The binder covered a mostly helical surface of a TetR/AcrR family transcriptional regulator from Aliidiomarina. Phenylalanines, methionines and isoleucines formed a hydrophobic strip there, with charged residues along its borders and a loop at one end.

Target: MTRKTSRGGRPSKRNDILMAAEKLVKEQGASHLTFDRLSEETGISKGGLLYHFASKEELVLAMMVRLLDTRQVLREEMQAQFSGEDADIKSLIMAEAGQESSDIAMDSAILCAAATNRELMTPMRGRFRELLSRFDASEMGGDKARIALFAVYGERLMQQLGMIDHNSEERKRFLQTMEEFIR

Starting minibinder: SEEKKREIRRKYKPKFYELFMEAIEAAREAEKKGKDEGDPEEAKKKIREIAEDFMDKLMDLVLEAIEKLAQ

The two are predicted to dock like this:
Amino acid sequence: MTRKTSRGGRPSKRNDILMAAEKLVKEQGASHLTFDRLSEETGISKGGLLYHFASKEELVLAMMVRLLDTRQVLREEMQAQFSGEDADIKSLIMAEAGQESSDIAMDSAILCAAATNRELMTPMRGRFRELLSRFDASEMGGDKARIALFAVYGERLMQQLGMIDHNSEERKRFLQTMEEFIR
Amino acid sequence: SEEKKREIRRKYKPKFYELFMEAIEAAREAEKKGKDEGDPEEAKKKIREIAEDFMDKLMDLVLEAIEKLAQ
């Protein structure tokens, strides 16, 4: 039986690299995401990393795809728990607002995209625009939902950067204001 | 360092909450004006502009914060 060597690497090793990249960004910051640091973290040679991801941009795009897929699953699960008008929008906002600190590592792709090349944020904007268009007829309105989602997401990014404390009084007021805004 | 992180946190936390409050108050004002003037479509158009402006300003704030932490 012939051995195949033409693949771009085994899926489990690729996932290990992605998990290490997310951890590195969470612990050290997006600017510290380098192949040298990933090599130290994973024990995989720099050449081995480049075999899986030919560039940092390809790595960040793969991190983004993984994040978007995870967000889609979570959104679908939360949507099943709510009913009535604007349930979809409120469930999305509550899912983003209620994320555990371990889930904050999943935002690392966004931080890396923002730090590396702002154009890498375009797929995220497209996904948000598509989602909000489905809520255009809602009582809350799609443009208010844009403000709410960007605010919740931005607050979590600032928290991940260590610039906002999870339990601060400012955060409590932020969440209360947001709830009143989306009512 | 932890001291550098504390200094950056003190600078950027109020900037985020100020940006957020500005967007919310502008959106509420646009809704009130649209209701008062009987022009809900102008209110929707204005709120869309506010949302896009907020997103751009938020991304700029995040990028600036990342750059400061990298130094």
């Amino acid at each position: 039986m012939t051995r195949k060597t033409s693949r771009g690497g085994r899926p489990s090793k690729r996932n290990d690299i992605l998990m290490a990249a997310e951890k590195l960004v969470k612990e050290q910051g997006a600017s510290h995401l380098t192949f040298d640091r990933l090599s130290e973290e994973t024990g995989i040679s720099k050449g081995g990393l480049l075999y899986h991801f030919a560039s940092k941009e390809e790595l960040v795009l793969a991190m983004m795809v993984r994040l978007l897929d995870t967000r889609q699953v979570l959104r679908e699960e939360m949507q099943a728990q709510f009913s009535g008008e604007d349930a979809d929008i409120k469930s999305l906002i509550m899912a983003e607002a209620g994320q555990e600190s371990s889930d904050i590592a999943m935002d690392s792709a966004i931080l890396c995209a923002a730090a590396t090349n702002r154009e890498l944020m375009t797929p995220m904007r497209g996904r948000f625009r598509e989602l909000l268009s489905r809520f255009d007829a809602s009582e809350m309105g799609g443009d208010k939902a844009r403000i709410a989602l960007f605010a919740v997401y931005g607050e979590r990014l600032m928290q991940q950067l260590g610039m906002i404390d999870h339990n601060s009084e400012e955060r409590k007021r932020f969440l209360q204001t947001m709830e009143e805004f989306i009512r | 360092s932890e001291e550098k992180k504390r200094e950056i946190r003190r600078k950027y936390k109020p900037k985020f909450y100020e940006l957020f409050m500005e967007a919310i108050e502008a959106a509420r004002e646009a809704e009130k004006k649209g209701k008062d003037e009987g022009d809900p479509e102008e209110a929707k158009k204005k709120i869309r502009e506010i949302a896009e402006d907020f997103m751009d300003k938020l991304m700029d704030l995040v990028l600036e914060a990342i750059e400061k932490l990298a130094q």

The binder laid two helices against this surface. It had 71 residues, so every higher residue number below belongs to the target. Structures and outcomes alike were computed, not measured, and are at best plausible estimates. Each candidate was made from, and compared with, the best design so far, called the reference.

## Candidate 1: positions 16 and 21

Changing phenylalanine 16 to glutamate and methionine 21 to phenylalanine gave a poorer predicted binder. On the first helix, Phe16 had lain against target Gly154, Glu155, Met158, Ile164 and Phe174, whereas glutamate kept only Met158 and Ile164. Phe21 added Arg173 and Phe174 to its position's contact with Thr177. Placing a carboxylate in largely nonpolar surroundings, near Glu155, probably outweighed that gain.

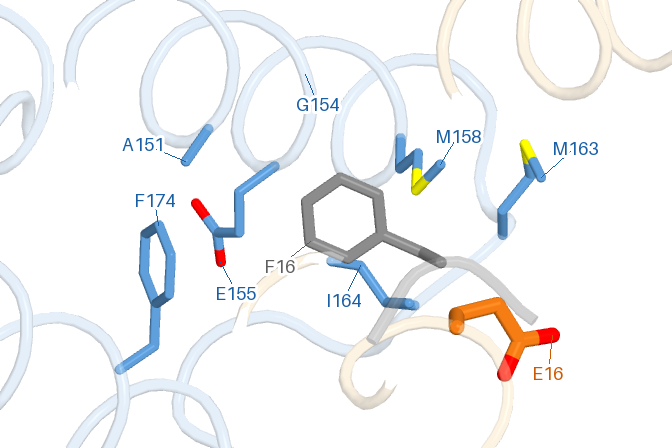
Phenylalanine 16 (gray) to glutamate (orange), with target residues in blue, including Glu155, Met158 and Ile164. The close-ups each come from a single predicted structure, whose polar contacts are dashed; the discussion ignores those that don't recur across predictions.

## Candidate 2: positions 9, 28 and 54

With arginine 9 to leucine, arginine 28 to isoleucine and phenylalanine 54 to leucine, the design underperformed severely in silico. Arg9 had held the target loop through a hydrogen bond to the Gly162 backbone and a salt bridge to Asp165. Phe54 had covered Phe150 and Ala151, while Arg28 only grazed the target. The altered binder could not be placed reliably, leaving the cause unresolved.

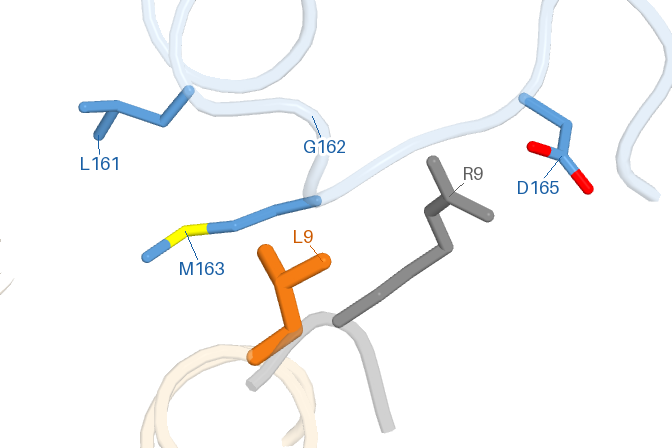
Arginine 9 to leucine, with target Gly162, Met163 and Asp165.

## Candidate 3: positions 20, 61 and 70

The combination of phenylalanine 20 to histidine, leucine 61 to arginine and alanine 70 to valine was inferior by the score. His20 retained target Ala151 and Phe174 but lost Thr177 and Met178. Neither Arg61 nor Val70 touched the target consistently. Burying a polar imidazole may have been costly, although the other substitutions could have contributed.

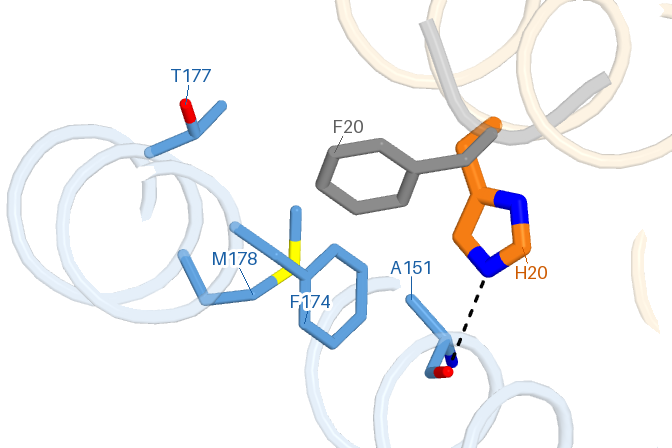
Phenylalanine 20 to histidine, with target Ala151, Phe174, Thr177 and Met178.

## Candidate 4: positions 5, 13 and 28

A candidate carrying lysine 5 to leucine, lysine 13 to glutamine and arginine 28 to methionine outperformed the reference in silico and replaced it. Leu5 reached target Gly162, where lysine had made no lasting contact. Gln13 traded a salt bridge with Glu170 for hydrogen bonds to that residue and the Asp165 backbone. Met28 settled against Glu180 and Phe181, which arginine had merely brushed. An amide suits exposed backbone and methionine suits an aromatic ring, so either may have helped.

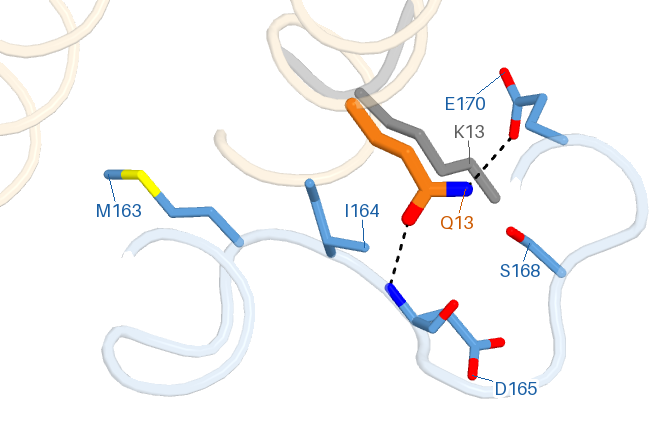
Lysine 13 to glutamine, with target Ile164, Asp165 and Glu170.

## Candidate 5: positions 25 and 27

Glutamate 25 to arginine, together with alanine 27 to leucine, made a much poorer predicted binder. Glu25 had skimmed target Arg173, and Arg25 found no regular partner. Leu27 met Phe181 just as alanine had, while packing around Gly154 and Glu155 passed from binder Phe20 to Phe16. Crowding at 27 or repulsion from Arg173 was possible, but the contacts did not explain so large a loss.

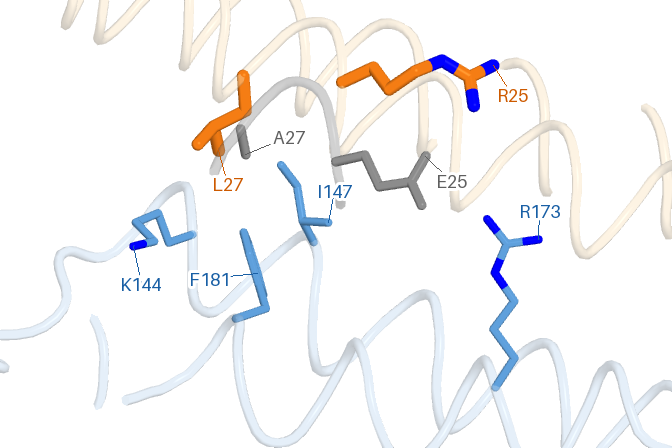
Alanine 27 to leucine and glutamate 25 to arginine, with target Arg173 and Phe181.

## Candidate 6: positions 16, 31 and 65

Combining phenylalanine 16 to leucine, glutamate 31 to arginine and alanine 65 to serine proved far inferior by the score. Leu16 still touched target Met158, and Ser65 kept Met163 while adding Met158. The clearest change was at 31, where a salt bridge to Lys144 gave way to neighboring positive charges. That repulsion was the likeliest cause.

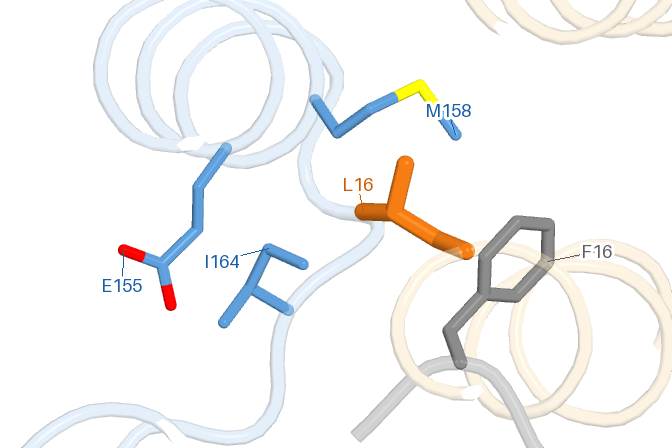
Phenylalanine 16 to leucine, with target Glu155, Met158 and Ile164.

## Candidate 7: positions 51, 58 and 62

Alanine 51 to methionine, leucine 58 to arginine and valine 62 to phenylalanine left the design about level in silico, and were not kept. Along the second helix, Met51 added target Arg146 to Asp143 and Ile147, and Phe62 added Leu157 to Met158. Arg58 largely gave up leucine's contact with Phe150. Gains and losses may have cancelled.

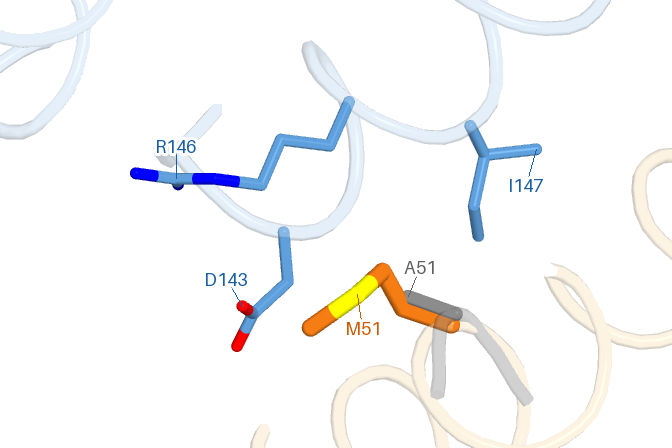
Alanine 51 to methionine, with target Asp143, Arg146 and Ile147.

## Candidate 8: positions 9 and 17

The pairing of arginine 9 to lysine with tyrosine 17 to arginine underperformed by a wide margin in silico. Lys9 formed a salt bridge with target Asp165 but lost the hydrogen bond to Gly162. Tyr17 had hydrogen-bonded to Glu155 and nestled among Ile164, Glu170, Arg171 and Phe174, whereas arginine engaged only Glu170, as an ion pair. The new salt bridges apparently could not replace a well-enclosed ring and the lost hydrogen bonds.

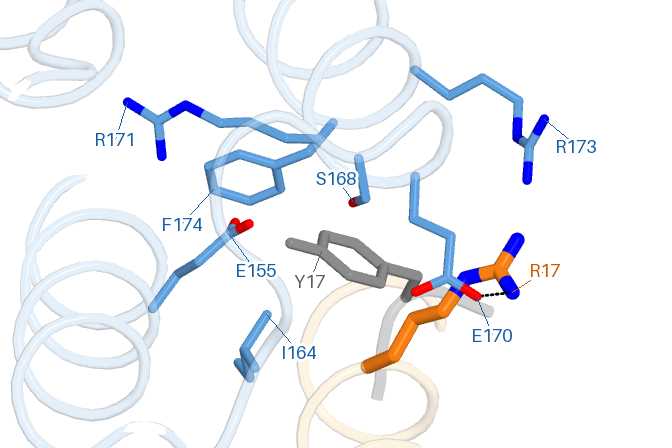
Tyrosine 17 to arginine, with target Glu155, Glu170 and Phe174.

## Candidate 9: positions 20 and 51

Changing phenylalanine 20 to threonine and alanine 51 to tyrosine produced a better predicted binder, which became the reference. Thr20 kept only target Ala151, releasing Gly154, Glu155 and Phe174, and binder Phe16 took over at Gly154 and Glu155. Tyr51 lay against Arg146 and Ile147, where alanine had touched Asp143 and Ile147. Less bulk on one helix and more on the other may have improved the fit, but neither substitution was tried alone.

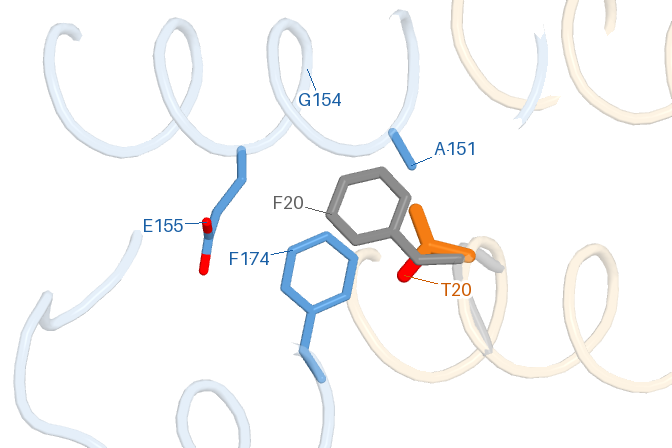
Phenylalanine 20 to threonine, with target Ala151, Gly154, Glu155 and Phe174.

## Candidate 10: positions 16 and 21

With phenylalanine 16 to leucine and methionine 21 to glutamate, the candidate was comparable by the score, and the reference stayed. Leu16 kept target Glu155 and Met158 and exchanged Gly154 for Ile164. Glu21 let go of Thr177, suggesting that this contact was dispensable. The tolerance for leucine also pointed toward Arg31 as the problem in candidate 6, though the background had changed.

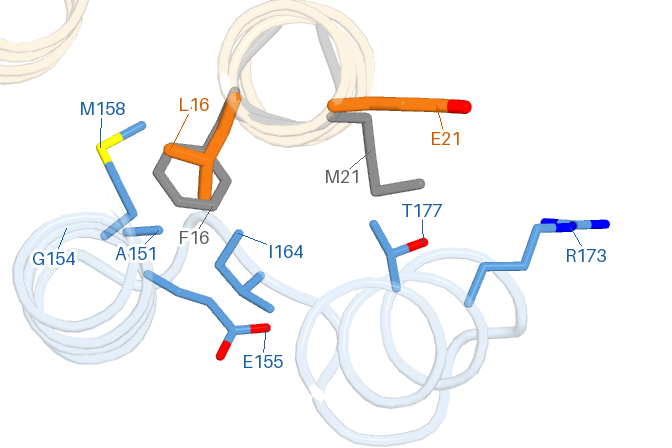
Phenylalanine 16 to leucine and methionine 21 to glutamate, with target Met158, Ile164 and Thr177.

## Candidate 11: positions 16 and 28

Phenylalanine 16 to histidine plus methionine 28 to leucine yielded a far poorer predicted binder. His16 hydrogen-bonded to the target's Glu155 backbone and reached Phe174, but left Met158. Meanwhile, binder Tyr17 lost its hydrogen bond to Glu155, as did Gln13 to Glu170. Leu28 kept Phe181 but not Glu180. A polar residue at 16 again seemed unsuitable, perhaps because it disturbed its neighbors.

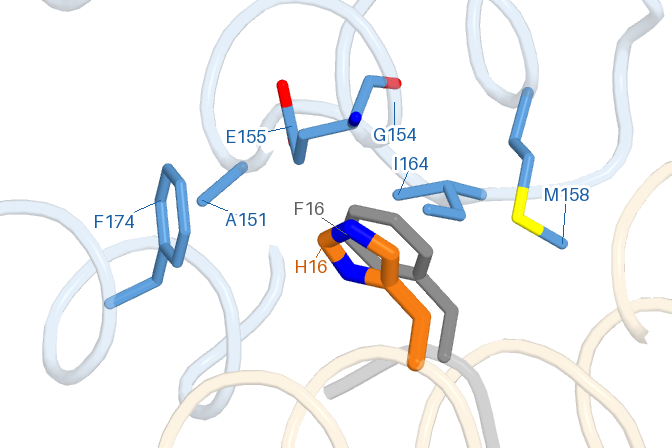
Phenylalanine 16 to histidine, with target Gly154, Glu155, Met158 and Phe174.

## Candidate 12: positions 13 and 51

The design with glutamine 13 to methionine and tyrosine 51 to serine underperformed in silico. Met13 rested on target Ile164, Asp165 and Ser168 but could not reproduce the amide's hydrogen bonds. Ser51 touched Ile147 and no longer reached Arg146. Either loss could have accounted for the decline.

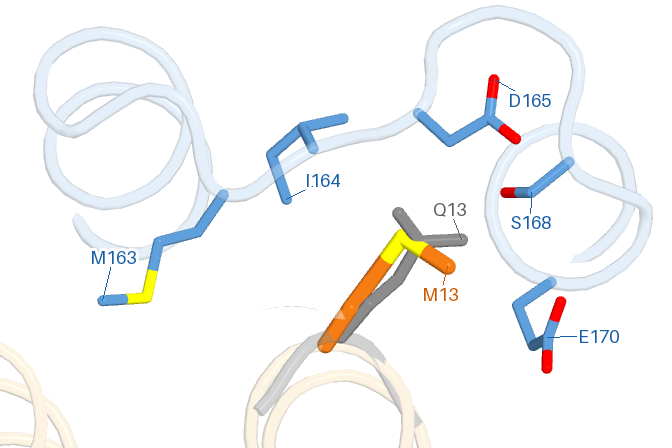
Glutamine 13 to methionine, with the old binder overlaid on the new pose beside target Ile164, Asp165 and Glu170.

## Candidate 13: positions 31 and 65

Glutamate 31 to lysine and alanine 65 to leucine made little difference by the score and were not carried forward. Lys31 lost the salt bridge to target Lys144 and lightly brushed Glu139 and Met140. Leu65 extended from Met163 to Met158 and Leu161. The extra packing may have compensated, or losing the bridge may have mattered less than holding a positive charge near Lys144, as Arg31 had.

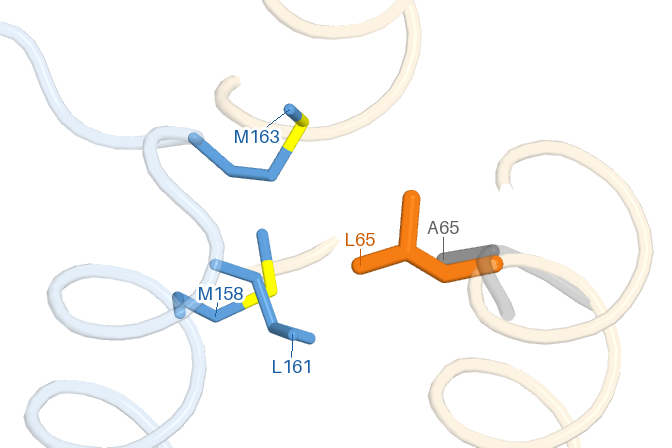
Alanine 65 to leucine, with target Met158, Leu161 and Met163.

## Candidate 14: positions 65 and 69

Changing alanine 65 to valine and leucine 69 to glutamine gave a roughly equivalent predicted binder, so the reference remained. Val65 added target Met158 and Leu161 to Met163. Gln69 exchanged nonpolar contact with Leu161 and Met163 for a hydrogen bond to the Leu161 backbone. This end of the second helix seemed to accept varied chemistry.

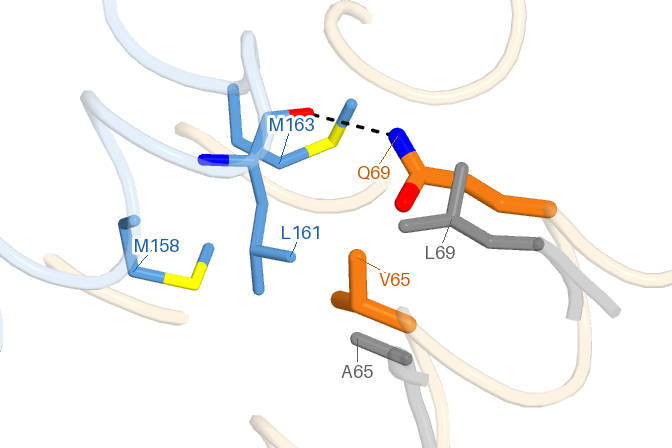
Alanine 65 to valine and leucine 69 to glutamine, with target Met158, Leu161 and Met163.

## Candidate 15: positions 17 and 47

Tyrosine 17 to phenylalanine, combined with isoleucine 47 to phenylalanine, was inferior by the score. Phe17 kept all of tyrosine's packing partners but lacked the hydroxyl that had bonded to target Glu155. Phe47 met Asp143 and Lys144, as isoleucine had. The missing hydrogen bond offered the simplest explanation, although added bulk at 47 could not be excluded.

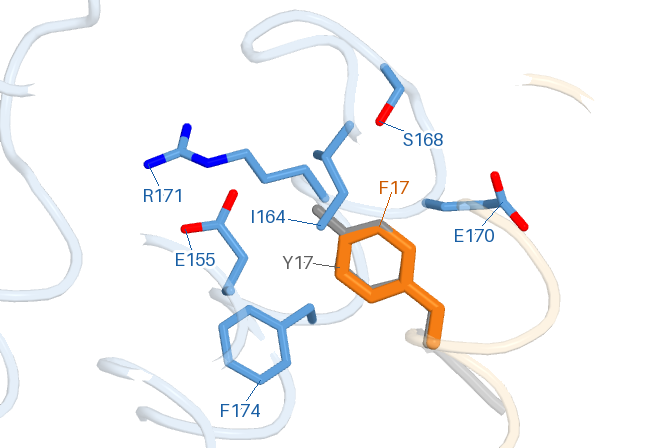
Tyrosine 17 to phenylalanine, with target Glu155, Ile164, Arg171 and Phe174.

## Candidate 16: positions 5 and 51

With leucine 5 to lysine and tyrosine 51 to leucine, the candidate roughly matched the reference in silico and did not replace it. Lys5 retained only a glancing contact with target Gly162. Leu51 kept Arg146 and Ile147 and added Asp143, suggesting that reach mattered more at 51 than aromaticity.

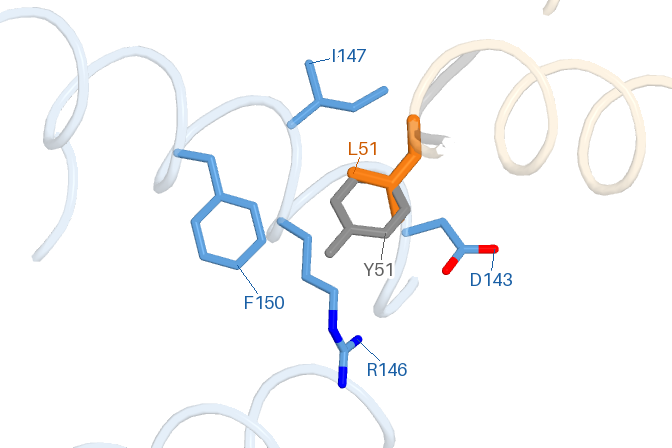
Tyrosine 51 to leucine, with target Asp143, Arg146 and Ile147.

## What the predictions favored

Candidate 9 was the best design overall and a far better predicted binder than the start. It carried Leu5, Gln13 and Met28 from candidate 4, along with Thr20 and Tyr51.

Final sequence: SEEKLREIRRKYQPKFYELTMEAIEAAMEAEKKGKDEGDPEEAKKKIREIYEDFMDKLMDLVLEAIEKLAQ

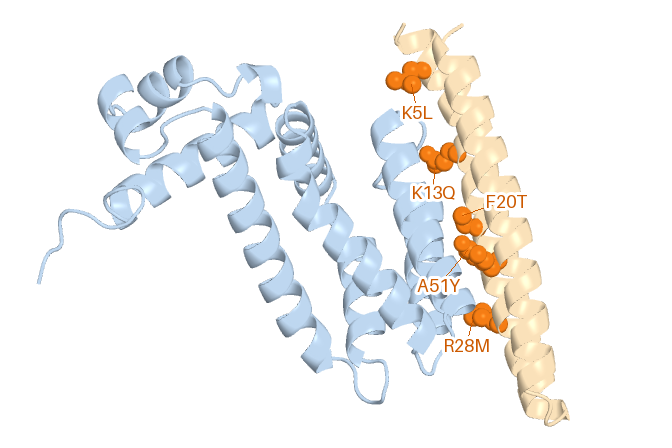
The final complex, with the target pale blue, the binder pale orange and side chains that differ from the start as orange spheres.

Because substitutions always came in groups, preferences at single positions remained inferences. On the binder's first helix, the predictions favored a hydrophobic residue at 16 against target Met158, tyrosine at 17 bonding to Glu155, and Arg9 and Gln13 bonding to the loop backbone. Threonine served at 20 when position 51 was large, and Ala27 and Met28 suited target Phe181.

On the second helix, they favored tyrosine or leucine at 51 to reach target Arg146 and Ile147. The best design also kept Phe54 and Met55 over Phe150, and Arg48 paired with Asp143. Binder positions 5, 21, 65 and 69 appeared more permissive.

The predictions argued against glutamate or histidine at 16, histidine at 20, arginine at 31 beside target Lys144, the pairing of Arg25 with Leu27, and giving up the hydrogen bonds at 9, 13 and 17.